The target is a phosphosugar-binding transcriptional regulator from Bacilli, possibly just one domain of it.

Target sequence: MESVYAHIQKNYDELSSTEQLAIDYILKYPDLANLKLKIIQEALHISAPTIIRAIKKLDFKSFTEFKYALLNGHQRQIQMKTEADYASILTIMREDVEKTLAMMDETAVKQIANHILSARRIFCVGIGSSATVANSFNHKLKNLGLWSNDYTEVFPIRDIPDIARPEDCIIVFSLSGAESQIVKVISEVKVKGCQIISVTGFSSNPLVSLSDIALMTHQSVQNRKKLRSRLMLTVASEVIFETILLLKTT

Starting minibinder: NEEIKERIEFLEEVLIEANDYYQEVLREYKKGGGKFDKEQFKRFREIMLKYMNKIRKEIRALRKELKKQ

The two are predicted to dock like this:
Amino acid sequence: MESVYAHIQKNYDELSSTEQLAIDYILKYPDLANLKLKIIQEALHISAPTIIRAIKKLDFKSFTEFKYALLNGHQRQIQMKTEADYASILTIMREDVEKTLAMMDETAVKQIANHILSARRIFCVGIGSSATVANSFNHKLKNLGLWSNDYTEVFPIRDIPDIARPEDCIIVFSLSGAESQIVKVISEVKVKGCQIISVTGFSSNPLVSLSDIALMTHQSVQNRKKLRSRLMLTVASEVIFETILLLKTT
Amino acid sequence: NEEIKERIEFLEEVLIEANDYYQEVLREYKKGGGKFDKEQFKRFREIMLKYMNKIRKEIRALRKELKKQ
């Protein structure tokens, strides 16, 4: 979980002066992929054992392992820069939609739609940026005359186990599928025997593991912690809703 | 290799959180002030133990894959 740069900063003061020089040189080197120990030795007039000792003090087994860890951080920066290009934005969004639709398994989606149509009550759950997906889906279900509510804040979500019954259906929208407050509520609701549906990003996650049916979506890598898109969750929700409409006339 | 190690670390953190929550509910049940009656707690325990075991199996599979490399 800790970045290689944060780890280096944390342990930097335990390095000797010459070891710090070696690490500083490596961090500043413009063509990291082609960096060799010999280059560092010649530039700084220090021995290979000194460089290796610095790397081992930072808990890496070798110069190659250390370089690989740094290159992974550099590659993420390159991907982020490429995604900022306008033409790339349109291409990536188109591909995400196409891949997400390809993941919408007909059998799974029809099962979800049937669970929603047969449920006494539907709880549409989502927090943060996923709240709008849950809210929108709830509004569509209400327009069909279904007994549904959206639950978009932590305190009301925590009350769901107190009122949910086995005849009810819970549908959760969550990009990560790992929000601990939602996972706790879902585990409690599962004790009640409710049908649990989750719509998540493409990953093995806690909500998928606890759900009776899960749909995963494809979202291209976004190298930012805030303002991550939930568009693909909305796409999945539309596929579910259109399938509900299809099945409702039968 | 490094992607597999990151995945294992993530799953280990998920397992720690799941166990901490299970122990919290167990403590509340033993005090008699918890959310669950006897039958509900029995079902909760079954659900959580299955969930945690599923995570443990995935971690073992990833560790085996990492060892082959």
């Amino acid at each position: 979980m800790e970045s290689v740069y944060a780890h280096i900063q944390k342990n930097y003061d335990e390095l000797s002066s010459t070891e710090q020089l070696a690490i500083d040189y490596i961090l500043k080197y413009p063509d990291l992929a082609n960096l060799k120990l010999k280059i560092i030795q010649e530039a700084l007039h220090i021995s290979a054992p000194t460089i290796i000792r610095a790397i081992k003090k930072l808990d890496f087994k070798s110069f190659t392992e250390f370089k690989y860890a740094l290159l992974n951080g550099h590659q993420r920066q390159i991907q982020m820069k490429t995604e900022a290009d306008y033409a790339s934005i349109l291409t990536i969004m188109r591909e995400d939609v196409e891949k997400t639709l390809a993941m919408m398994d007909e059998t799974a989606v029809k099962q979800i739609a049937n669970h929603i149509l047969s449920a006494r009550r539907i709880f549409c759950v989502g927090i943060g940026s996923s709240a709008t997906v849950a809210n929108s889906f709830n509004h569509k279900l209400k327009n069909l005359g279904l007994w549904s509510n959206d639950y978009t804040e932590v305190f009301p979500i925590r009350d769901i186990p107190d009122i949910a019954r086995p005849e009810d259906c819970i549908i959760v929208f969550s990009l990560s599928g790992a929000e601990s407050q939602i996972v706790k509520v879902i585990s409690e609701v599962k004790v009640k025997g409710c049908q649990i549906i989750s719509v998540t990003g493409f990953s093995s996650n806690p909500l998928v593991s606890l759900s009776d049916i899960a749909l995963m979506t494809h979202q291209s890598v976004q190298n930012r912690k805030k303002l991550r898109s939930r568009l693909m969750l909305t796409v999945a929700s539309e596929v579910i809703f259109e399938t509900i409409l299809l099945l409702k006339t039968t | 290799n490094e992607e597999i190690k990151e995945r294992i670390e993530f799953l280990e953190e998920v397992l720690i959180e799941a166990n901490d929550y299970y122990q919290e509910v167990l403590r509340e049940y033993k005090k008699g002030g918890g959310k669950f009656d006897k039958e509900q707690f029995k079902r909760f325990r079954e659900i959580m133990l299955k969930y945690m075991n599923k995570i443990r199996k995935e971690i073992r599979a990833l560790r085996k894959e990492l060892k082959k490399q």

All structures and binding effects here are computed estimates that only experiments could confirm.

Could I47P and Y51F together cost the starting binder some of its grip? Yes, the predicted grip loosens. Both positions lie in the binder's second helix, where Ile47 rests against the target's Lys190 and Val191, and Tyr51 covers its Pro206, Ser209 and Leu210. The variant cannot be placed reliably. Proline disrupts helices, which makes it the likelier culprit, although Phe51 also lacks tyrosine's hydroxyl.

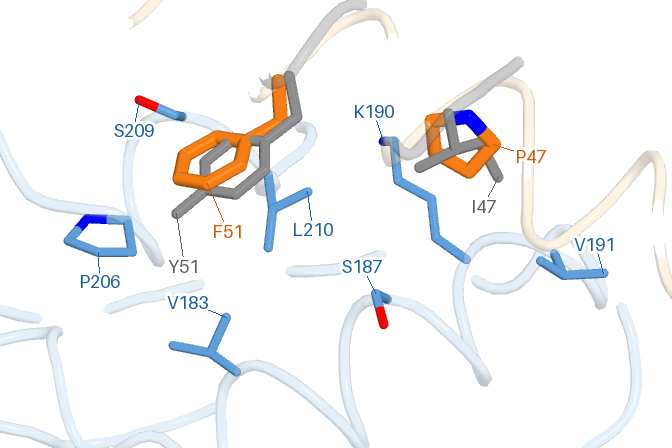
Y51F and I47P, overlaid on the earlier pose near target Val191 and Pro206, with old side chains gray, new ones orange and target residues blue. Each close-up shows one of several predicted models, with close polar atoms joined by dashes; the description keeps to bonds found in a majority of the models.

Would we regret ordering E2D, R7S, I47L and M48S in one variant? Probably, since predicted binding gets worse. In the first helix, Glu2 has no lasting contact, but Arg7 hydrogen-bonds to the backbone of target Ser204, a reach serine is unlikely to match. Leu47 reshapes the side chain facing target Val191, and Ser48 replaces a methionine that grazes target Ser187. No dependable pose emerges to separate these effects.

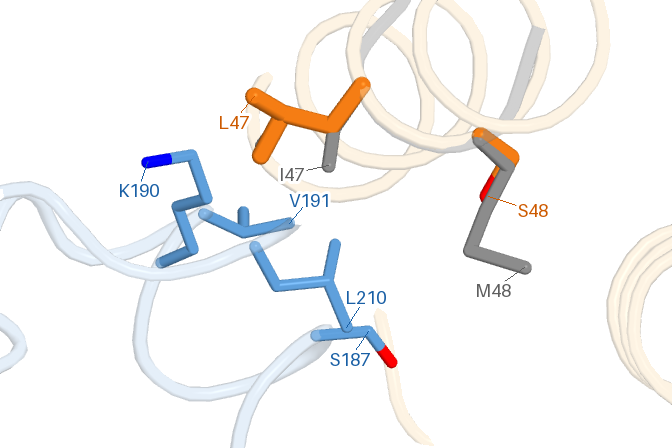
I47L and M48S on the earlier pose, with target Ser187, Lys190, Val191 and Leu210.

If the incumbent, still the starting design, acquires E13A, I47D, Y51W and K54T, which way does binding move? Downward, most likely. Binder Glu13 has no stable partner and Lys54 only brushes target Ser209, so suspicion falls on the other two mutations. Asp47 would put a charge against the nonpolar target Val191, and Trp51 might crowd the Pro206 and Leu210 patch. With the docking uncertain, these remain inferences.

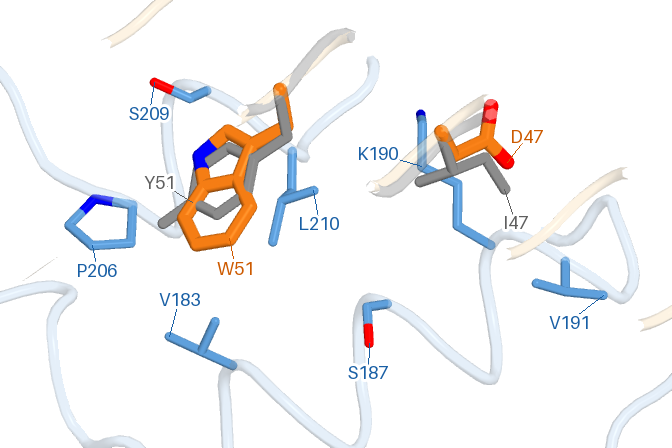
Y51W and I47D on the earlier pose, beside target Lys190, Val191, Pro206 and Leu210.

Does the variant with E17S, Y21T, Y51H and K54Q represent an improvement? No, it is a predicted regression. Binder Glu17 and Lys54 make only glancing contacts, but Tyr21, in the first helix, lies along target Lys184 and hydrogen-bonds to Glu188. Threonine is probably too short for either job, and His51 offers a more polar ring to a largely nonpolar patch. No convincing complex forms.

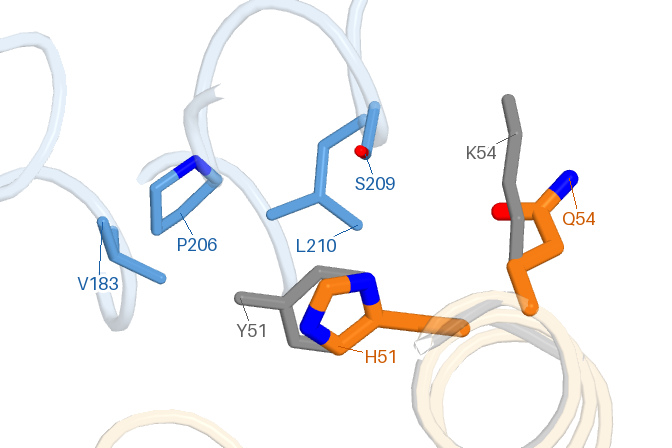
Y51H and K54Q on the earlier pose, near target Val183, Pro206, Ser209 and Leu210.

Might E17L with Y51V weaken the binder's hold? No, the modelled hold stays about as before. Val51 keeps target Ser209 and Leu210 but loses Pro206. Leu17 trades a faint touch on target Ser180 for nonpolar contact with target Pro49 and Ile52. Gain and loss may cancel, and the starting design remains the incumbent.

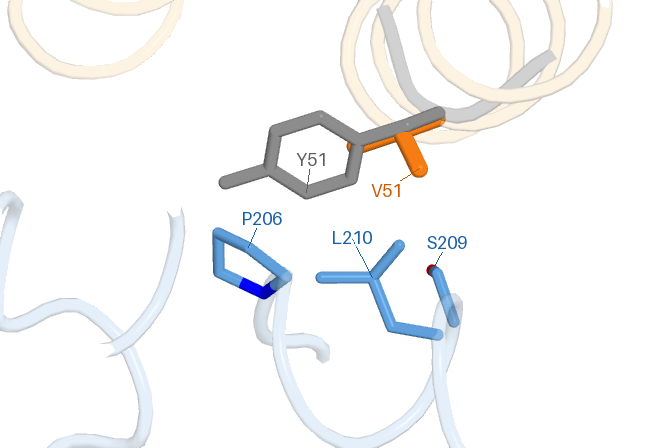
Y51V near target Pro206, Ser209 and Leu210, with the old binder laid onto the new pose.

Is the pairing of Q40E and E58N an order we would regret? No, predicted binding improves. Both sit in the second helix. Glu40 touches target Val191 just as glutamine did, while the shorter, neutral Asn58 hydrogen-bonds to target Ser17 in place of Ser204. The pose shifts, bringing binder Asn1 to target His45 and binder Arg7 to target Leu21. Neither mutation can be credited alone, and both pass into the new incumbent.

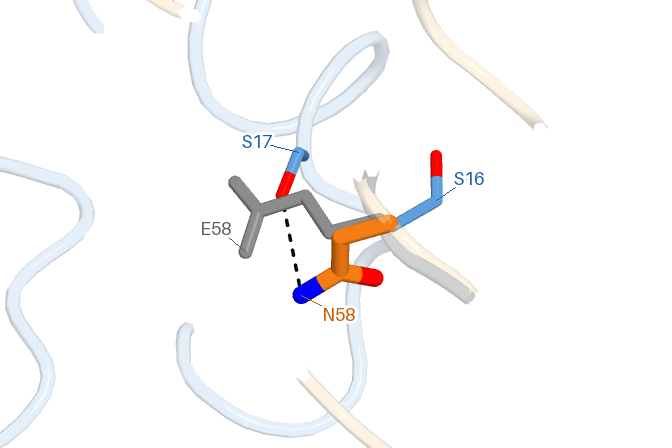
E58N beside target Ser16 and Ser17, with the old binder laid onto the new pose.

Suppose this incumbent takes on V14L and Y21F: where does binding go? Sharply downward, by the prediction. Val14, in the first helix, sits against target Pro206, where leucine may be too large. Phe21 keeps the ring but loses the hydroxyl that bonds to target Glu188. Either change could explain why the variant finds no settled position.

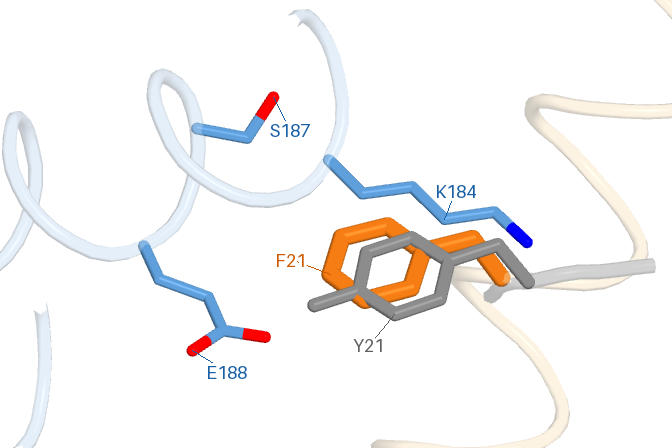
Y21F with target Lys184, Ser187 and Glu188.

Is M48F a step forward? No, the computed binding slips back. Methionine only skims target Ser187, whereas phenylalanine presses against it, and binder Arg7 loses target Leu21. A rigid ring may gain little from a small polar serine while disturbing the fit elsewhere.

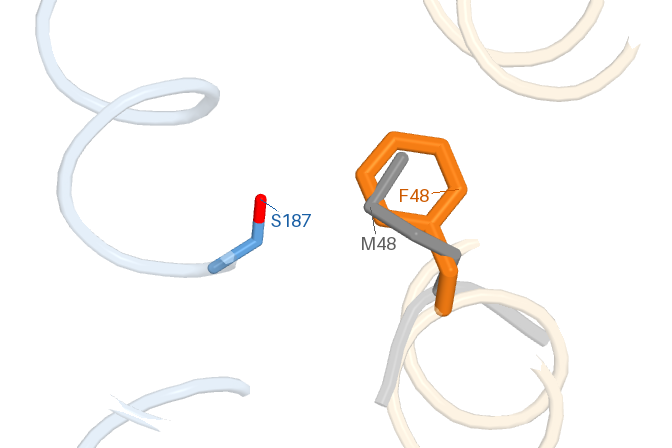
M48F beside target Ser187, with the old binder laid onto the new pose.

Could R43A cost the binder some grip? Yes, it is expected to cost a great deal. Arg43 reaches from the second helix to hydrogen-bond with the backbone of target Val191. Alanine's methyl group cannot do that, and the complex no longer has a trustworthy pose. Because this mutation comes alone, it is good evidence that the arginine matters, plausibly as an anchor.

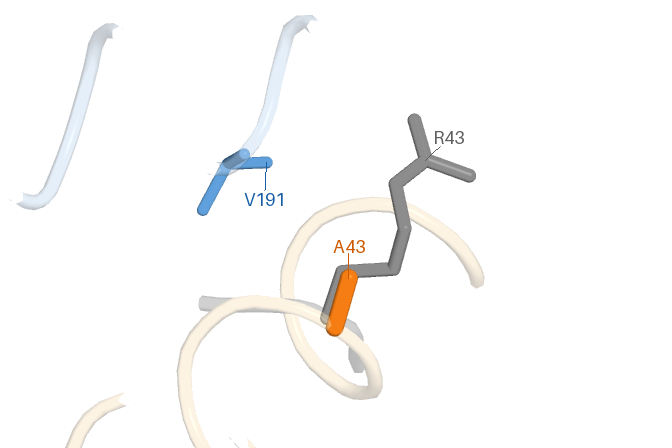
R43A beside target Val191.

Would ordering V14A with Q69Y be cause for regret? No, binding is predicted to improve. Ala14 gives up target Pro206 and lightly touches Ala178. At the binder's tail, Tyr69 drops glutamine's hydrogen bond to the backbone of target His45 and finds no regular partner. The binder resettles, leaving target His45 and Leu21, while its Phe10 gains target Ser176, Ile47 gains Ser187 and Ile55 gains Pro206. A smaller residue 14 may permit this seating, though its effect is not isolated. Both mutations are kept.

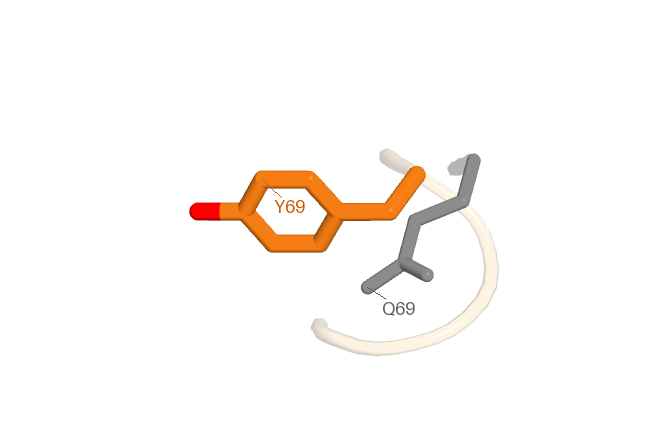
Q69Y, with the old binder laid onto the new pose and no target residue close enough to draw.

Which direction would binding take if the incumbent gained K35W, I47L, M48I and Y51H? Steeply downward, most likely. Lys35, in the loop between the helices, forms a salt bridge with target Glu188 that tryptophan cannot replace. The other mutations rework the face meeting target Ser187, Val191, Val183 and Leu210, and no credible pose results. Leu47 and His51 have each appeared in a weaker variant before, but never alone.

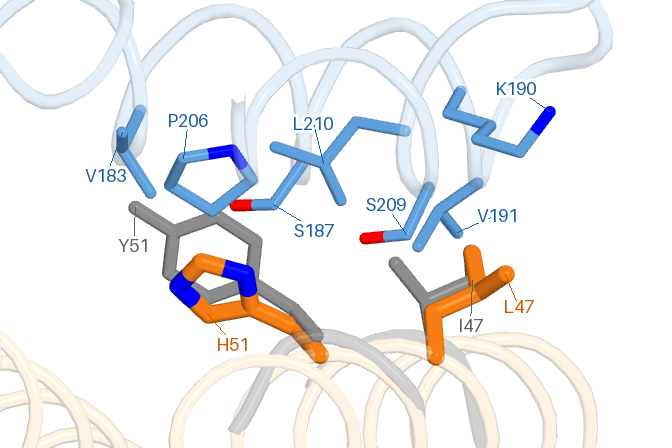
Y51H and I47L on the earlier pose, with target Val183, Ser187, Val191, Pro206 and Leu210.

Does K54S represent an improvement? No, predicted binding is neither better nor worse. Lys54 now lies against target Ser209, while serine makes only slight contact with that residue and Pro206. The long, charged side chain appears dispensable, but the incumbent stands.

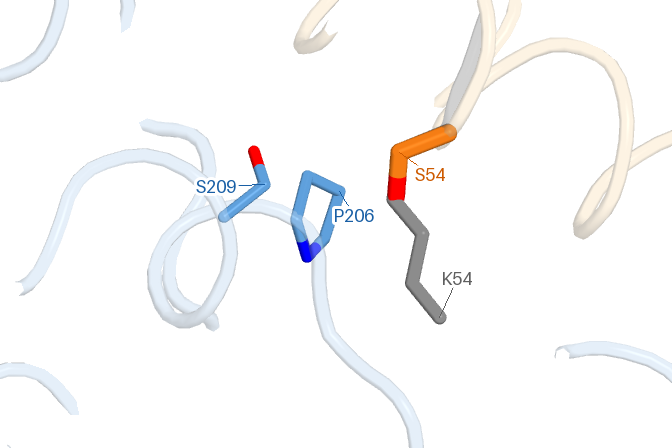
K54S near target Pro206 and Ser209, with the old binder laid onto the new pose.

Might E17D, Q23N, K54S and I55V together loosen the grip? No, the modelled grip tightens. Every side chain gets shorter and the pose shifts. Asp17 still meets target Ser180, Val55 still meets target Pro206, and Asn23 stays off the interface. Ser54 touches as lightly as it did when it made no difference alone. These contacts do not explain the gain, but all four mutations are carried forward.

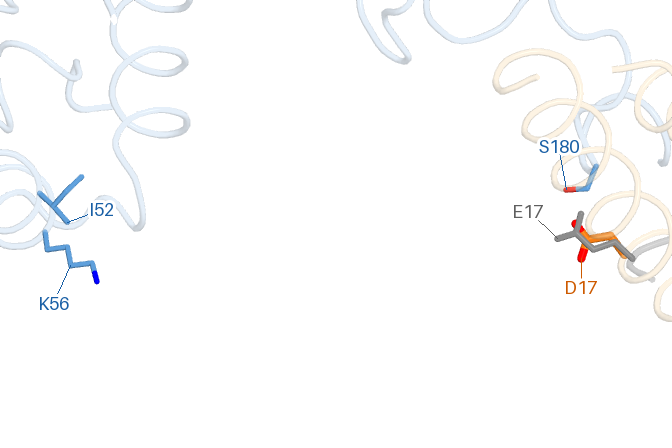
E17D with target Ile52, Lys56 and Ser180.

Is F10V a mutation we would be sorry to order? No, it improves computed binding. Phe10, in the first helix, lies against target Ser176 and Ala178, whereas valine just grazes Ala178. Yet binder Arg7 now settles against target Ser176, Ala14 against Ala178 and Lys50 against Ser209. The ring may have been holding its neighbours away from the target. Val10 joins the incumbent.

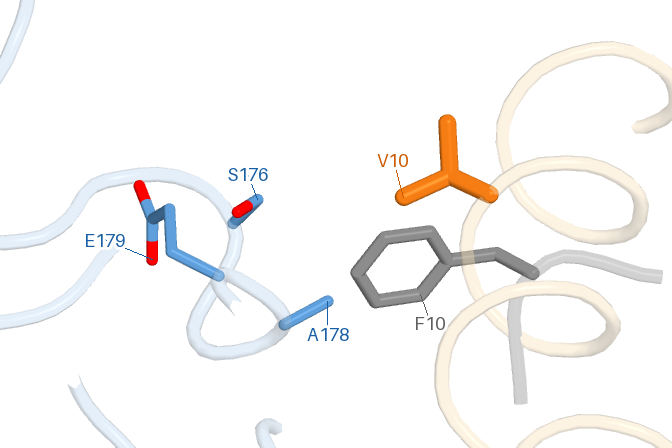
F10V beside target Ser176, Ala178 and Glu179.

If the incumbent acquires A14W, which way does binding move? A long way down, the prediction says. Tryptophan keeps alanine's contact with target Ala178 and adds Asn205 and Pro206, but the binder shifts. Its Glu3 leaves target Val221, its Glu6 loses a salt bridge to target Arg228, and its Arg7 swaps the backbone of target Ser176 for that of Ser204. The ring seems to act as a wedge, consistent with the earlier results for leucine and alanine here.

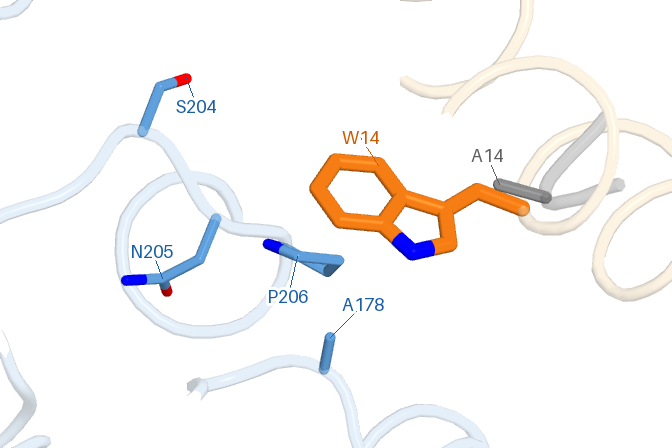
A14W among target Ala178, Ser204, Asn205 and Pro206, with the old binder laid onto the new pose.

Are L11W and N58Q together an improvement? No, they are a large predicted regression. Leu11, in the first helix, rests on target Pro206, and tryptophan spreads onto Ser204 and Asn205 as well. Asn58, by now hydrogen-bonded to target Ser204, becomes a longer glutamine that touches it without bonding. Binder Arg7 also loses target Ser176 and Phe202. Crowding and lost hydrogen bonds may both contribute.

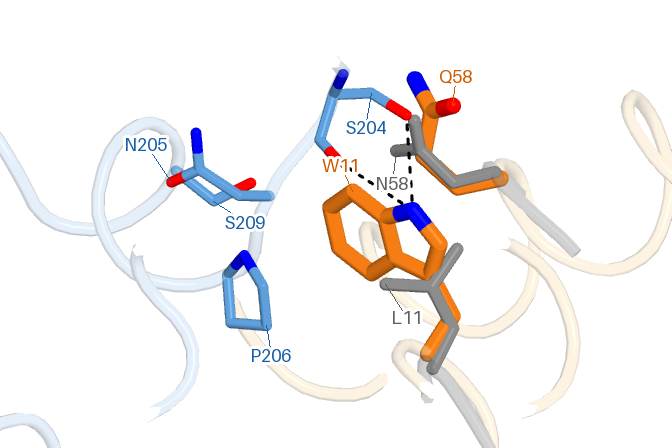
L11W and N58Q near target Ser204, Asn205, Pro206 and Ser209, with the old binder laid onto the new pose.

The best design is therefore the incumbent reached with F10V. It carries F10V, V14A, E17D, Q23N, Q40E, K54S, I55V, E58N and Q69Y, has a confidently modelled interface, and is predicted to bind far better than the start.

Final sequence: NEEIKERIEVLEEALIDANDYYNEVLREYKKGGGKFDKEEFKRFREIMLKYMNSVRKNIRALRKELKKY

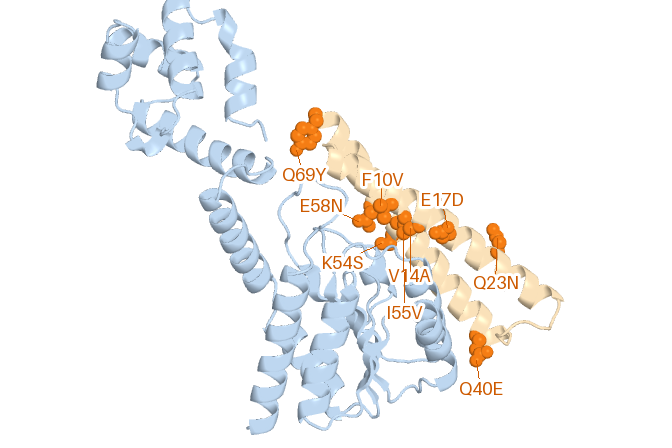
The final complex, with the target pale blue, the binder pale orange and the side chains that differ from the start as orange spheres.

What, then, does this target want? The predictions favor nonpolar cover for two patches: binder Phe36, Phe44 and Ile47 around target Val191, and binder Leu11, Tyr51 and Val55 around target Pro206, with Tyr51 also reaching Val183 and Leu210.

Around these, they favor polar side chains of the right length. Binder Arg43, the best-supported anchor, bonds to the backbone of target Val191. Binder Tyr21 and Lys35 engage target Glu188, while Arg7 bonds to the backbone of target Ser176 and Asn58 to target Ser204. Acidic binder residues 3 and 6 pair with target Arg228.

Facing target Ala178, the predictions favor small side chains at binder positions 10 and 14, and position 54 needs no more than serine. They argue against removing Arg43, against bulky rings at 14 and 48 and, less certainly, against tryptophan at 11 or proline or aspartate at 47. On this surface, a larger side chain that touches more of the target can still lower predicted binding, apparently by displacing its neighbours.